Fitting an antibody to a mixed-charge face of ribosomal protein bL19

How do you grip a surface where acids, bases and oily side chains sit shoulder to shoulder? That is the problem posed by this site on large ribosomal subunit protein bL19 from Limosilactobacillus reuteri. Across its strands and loops, a charge that suits one residue can repel the next.

The target sequence: MRQNKLIEKITASQLRDDIPEFRAGDTVRVHARIVEGSRERIQMFEGVVIKRHGAGISATYTVRKISNGVGVERTFPVHSPRVDKIDVLRYGRVRRAKLYYLRERTGKATRIAERRRDN

The starting antibody Fv: VH: QVQLVQSGAEVKKPGASVKVSCKAFGKISIHFDIHWVRQAPGQGLEWVGWIKPKNGKTNYAQKFQGRVTMTRDTSISTAYMELSRLRSDDTAVYYCARASRLNPEKIIWGQGTMVTVSS VL: DIQMTQSPSSVSASVGDRVTIACRASESIQPSLNWYQQRPGKAPQLLIYATFVLHSGVPSRFSGSGSGTDFTLTINSLQPEDFATYYCQQEYLSTVTFGGGTKLEIK

Every structure and outcome here is a computed prediction, untested by experiment. Numbering is sequential along each chain. Binder residues carry VH or VL, and unprefixed residues belong to the target.

At the start, VH CDR-H1 lies along the stretch from S13 to D18, while CDR-H3 tucks VH L102 between that loop and the strand carrying K85 and I86. VL covers I42, M44 and L89. Each step tests replacements against the template, the best design so far.

Problem: Do VH K52R and VL Q30N cost us anything in binding?

Solution: No, predicted binding holds, and the template stays. Neither base at VH 52 makes steady contact, and the shorter amide at VL 30 still rests against M44. The salt bridge from VL E91 to K85 drops out without an evident penalty.

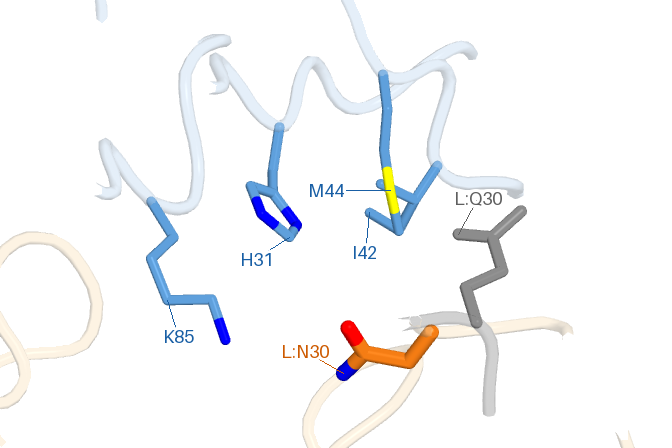
VL Q30N, with the old side chain gray, the new one orange, and target H31, I42, M44 and K85 blue. Only one of the repeated predictions is pictured each time, with dashes for its possible hydrogen bonds; only those that persist from model to model count as bonds in the text.

Problem: Is binding better after VL P31M, or not?

Solution: It is predicted to be worse. Proline in CDR-L1 lies against R29 and M44, while methionine keeps only R29. The longer side chain may fit this spot poorly.

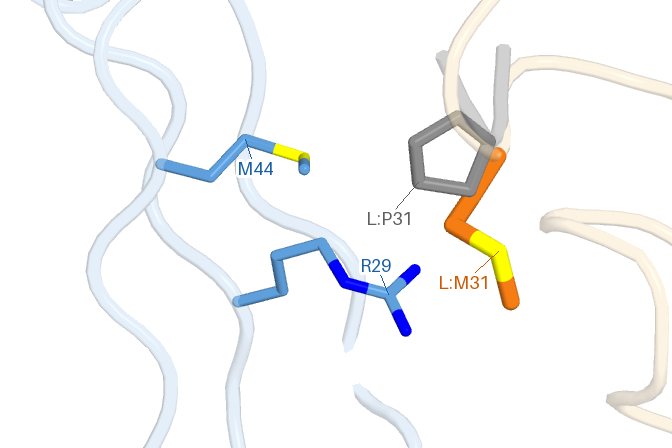
VL P31M beside R29 and M44.

Problem: Would you expect VH N103H to help the binder engage?

Solution: No, it should hinder engagement severely. Asparagine in CDR-H3 sits against P20. With histidine, the binder cannot be placed reliably, so no contacts are available to explain the loss.

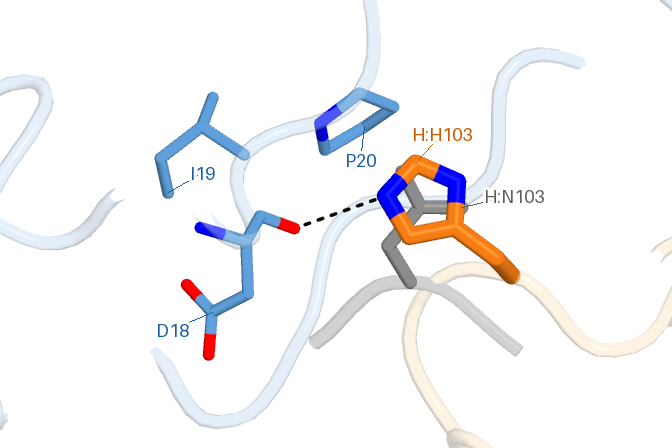
VH N103H beside D18, I19 and P20.

Problem: What is the binding consequence of VL S94D?

Solution: Enhanced binding is predicted, and this becomes the template. Serine in CDR-L3 has no steady partner, whereas aspartate forms a salt bridge with R33. Here that attraction seems to outweigh having the acidic E40 nearby.

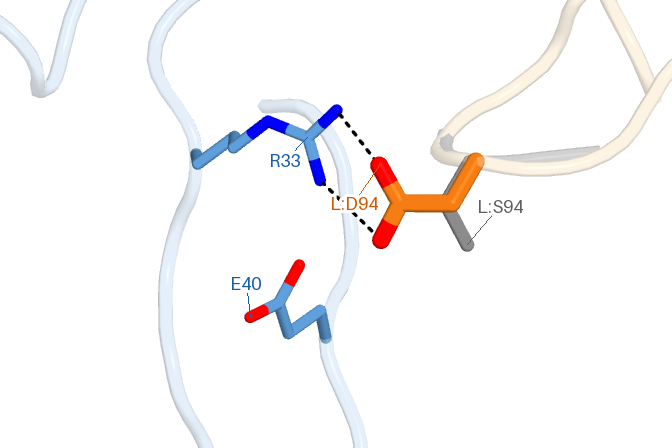
VL S94D beside R33 and E40, with the old binder laid onto the new pose.

Problem: Does VH K27Y cost us any binding?

Solution: No, modelled binding holds. Lysine in CDR-H1 makes no lasting contact, while tyrosine lies against D17 and hydrogen bonds to it. These additions bring no clear advantage, so the template keeps lysine.

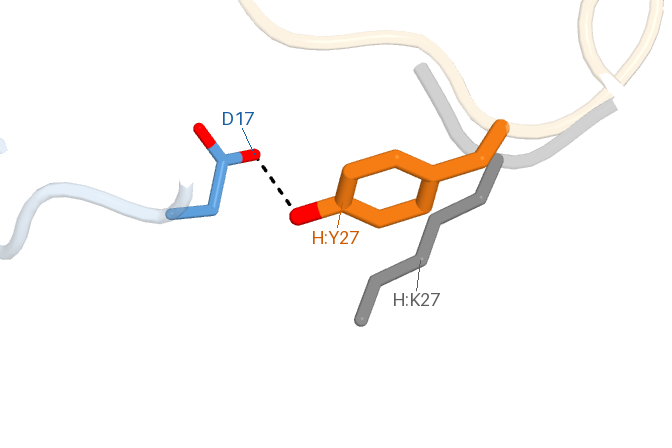
VH K27Y beside D17.

Problem: Is binding better after VH R101H?

Solution: No, it is computed to be worse. Histidine still hydrogen bonds to D84 but gives up arginine's salt bridge. This CDR-H3 position appears to need a positive charge, even with R33 and K85 close by, and histidine is mostly neutral.

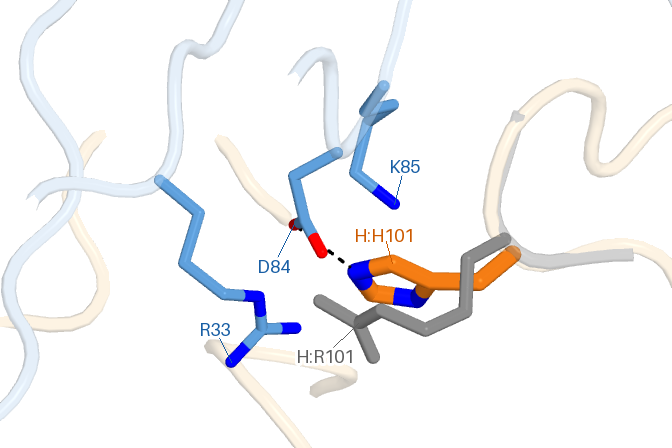
VH R101H among R33, D84 and K85.

Problem: Would you expect VH P104T with VL P31G to help?

Solution: Yes, the pair should help, and both enter the template. In CDR-H3, threonine's hydroxyl offers K85 a hydrogen bond where proline only grazes it. In CDR-L1, glycine gives up M44 and scarcely reaches R29. The new bond or freer loops could be responsible, but neither replacement is tested alone.

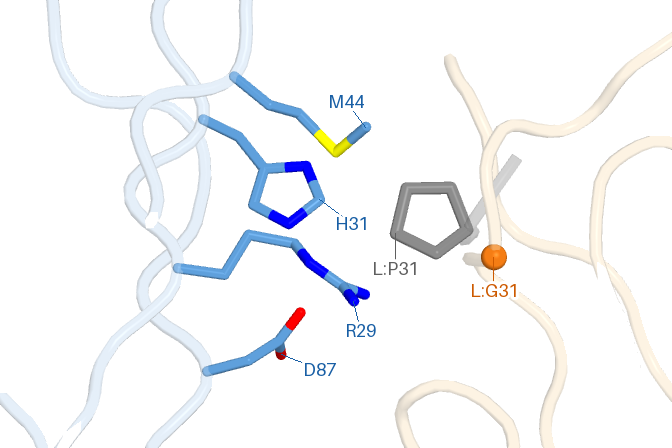
VL P31G near target R29, H31, M44 and D87.

Problem: What does VL D94S mean for binding?

Solution: Predicted binding is essentially unaltered, and the template keeps aspartate. Returning to serine removes the R33 salt bridge, so its earlier benefit seems to depend on the surrounding design. The contacts do not show why.

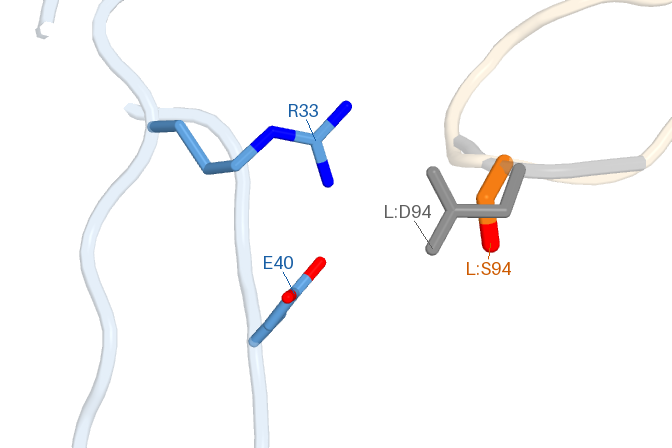
VL D94S beside R33 and E40.

Problem: Do VH L102H and VL D94E cost us anything?

Solution: No cost is predicted, and the template stands. Histidine keeps leucine's contacts with R16, D18, I19 and I86, losing the backbone bond to I86 but hydrogen bonding to the V83 backbone. Glutamate preserves the R33 bridge. Each plausibly does much of its predecessor's job.

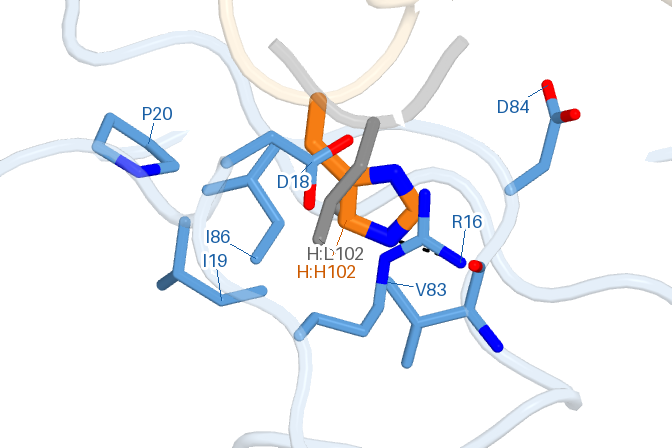
VH L102H among R16, D18, I19, V83 and I86.

Problem: Is binding better after VL Q30Y and VL S32D, or not?

Solution: It is expected to be worse. Tyrosine covers M44 as glutamine does. Serine only brushes target H31, whereas aspartate bridges to K85 but lands near D87. Repulsion between the acids is a possible cause, though this step cannot separate the replacements.

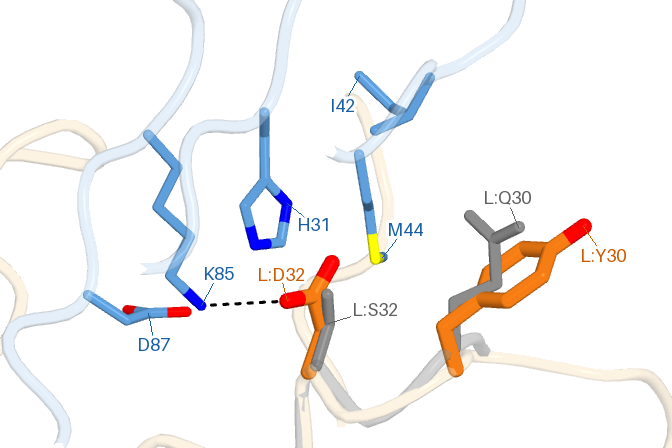
VL Q30Y and VL S32D near target H31, M44, K85 and D87.

Problem: Would you expect VL F52I to help engagement?

Solution: No, modelled engagement seems unaffected, and phenylalanine stays. Its ring in CDR-L2 rests on L89, while isoleucine only skims L89 and R90. Close packing here may contribute little.

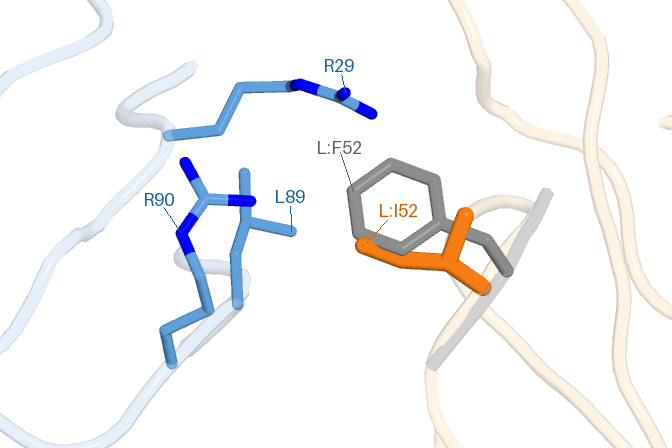
VL F52I near R29, L89 and R90.

Problem: What is the binding consequence of VL E91D?

Solution: Reduced binding is predicted. Both acids bridge from CDR-L3 to K85, but aspartate is shorter, and the backbone hydrogen bond from VH R101 to K85 disappears. Glutamate's reach may hold this lysine where other partners can share it.

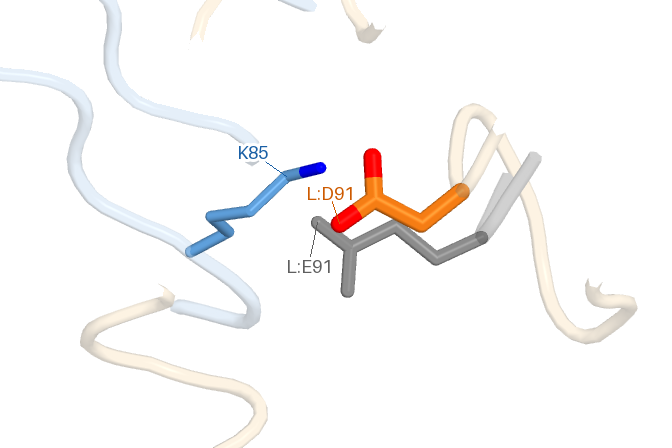
VL E91D beside K85.

Problem: Does VL Q30Y alone cost us any binding?

Solution: No, computed binding holds, and the template is unchanged. Either side chain lies against M44. This points to VL S32D, alone or in combination, as the source of the earlier pair's loss.

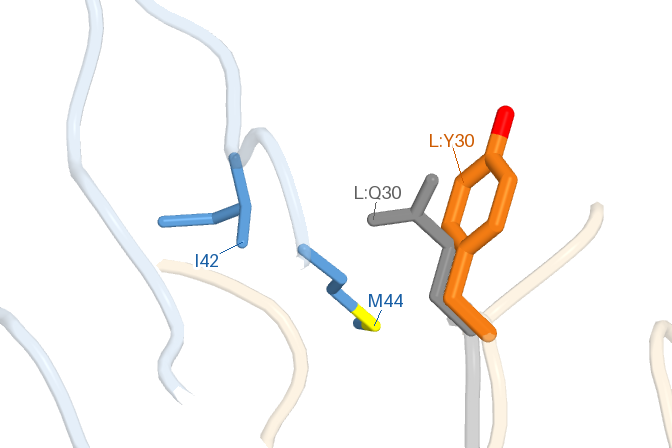
VL Q30Y beside I42 and M44.

Problem: Is binding better after VL V53I?

Solution: It is predicted to be about the same, so valine stays. Valine in CDR-L2 sits against L89, while isoleucine makes only glancing contact with D87, V88 and L89. The extra carbon buys no closer fit.

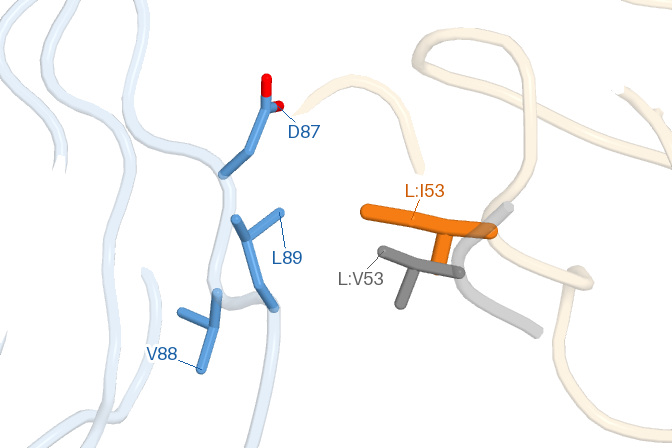
VL V53I beside D87, V88 and L89.

Problem: Would you expect VH R101K to help the binder engage?

Solution: Yes, it should help slightly, and lysine joins the template. It keeps the D84 salt bridge and lies along K85 without arginine's close approach of like charges. The backbone bond to I86 shifts to it from VH L102. Together with the histidine result, this suggests that keeping the charge matters, and its placement offers a small refinement.

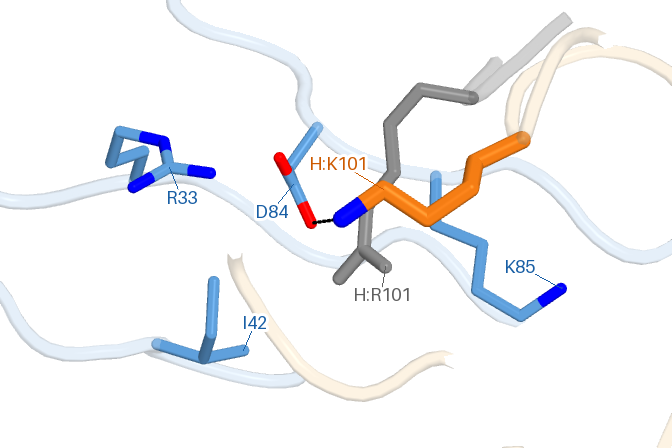
VH R101K among R33, I42, D84 and K85.

Problem: What does VL S32E mean for binding?

Solution: Unaltered binding is predicted, and serine stays. Glutamate retains serine's contact with K85 and hydrogen bonds to target H31, but approaches the acidic D84, so the effects may cancel. An acid is evidently tolerable here, perhaps because this one avoids D87.

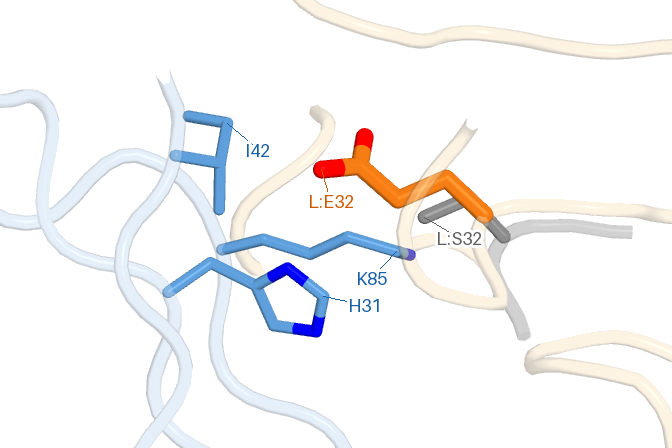
VL S32E near target H31, I42 and K85.

Problem: Do VH S100N and VL V53L cost us anything?

Solution: Yes, a large loss of binding is predicted. Asparagine in CDR-H3 still hydrogen bonds to D18, and leucine still meets L89. Elsewhere, however, VH F32 leaves D18, VH K101 stops resting on K85, and VH T104 loses its bond to K85. Added bulk may displace the VH loops, but neither replacement can be blamed individually.

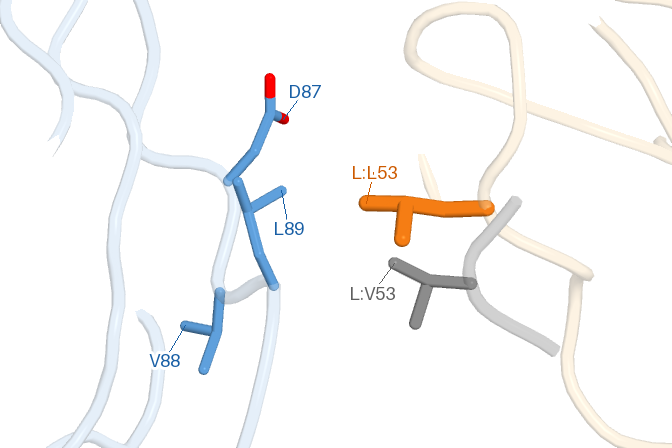
VL V53L beside D87, V88 and L89.

The best design carries VH R101K, VH P104T, VL P31G and VL S94D. It is predicted to bind far better than the start, with a confidently modelled interface.

Its sequence: VH: QVQLVQSGAEVKKPGASVKVSCKAFGKISIHFDIHWVRQAPGQGLEWVGWIKPKNGKTNYAQKFQGRVTMTRDTSISTAYMELSRLRSDDTAVYYCARASKLNTEKIIWGQGTMVTVSS VL: DIQMTQSPSSVSASVGDRVTIACRASESIQGSLNWYQQRPGKAPQLLIYATFVLHSGVPSRFSGSGSGTDFTLTINSLQPEDFATYYCQQEYLDTVTFGGGTKLEIK

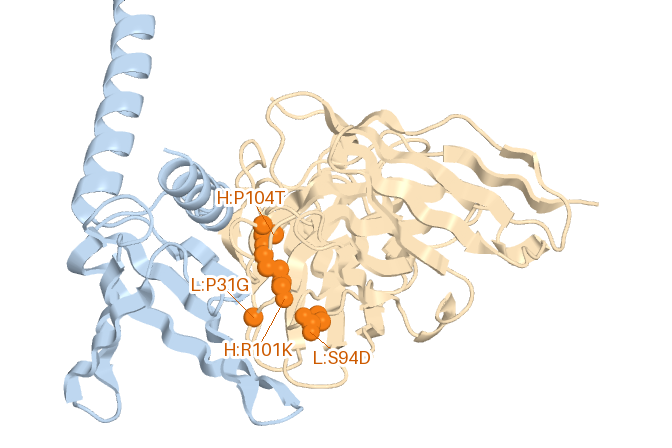
The final complex, with the target pale blue, the binder pale orange, and side chains that differ from the start as orange spheres.

What does this target want? The predictions favor a binder organized around D84 and K85: a positive side chain at VH 101, with lysine slightly ahead, and the reach of glutamate at VL 91. They favor threonine at VH 104 together with glycine at VL 31. Aspartate at VL 94, facing R33, helps in one setting and is dispensable in another.

In the favored design, VH S100, VH L102 and VH N103 fit against the loop around D18, supported by CDR-H1. The contacts from VL 30 to M44 and from VL 52 to L89 are more forgiving. The predictions argue against histidine at VH 101 or VH 103, methionine at VL 31, aspartate at VL 91 and probably VL 32, and combining VH S100N with VL V53L. On this crowded surface, they reward a charge only when its reach and neighbors suit it.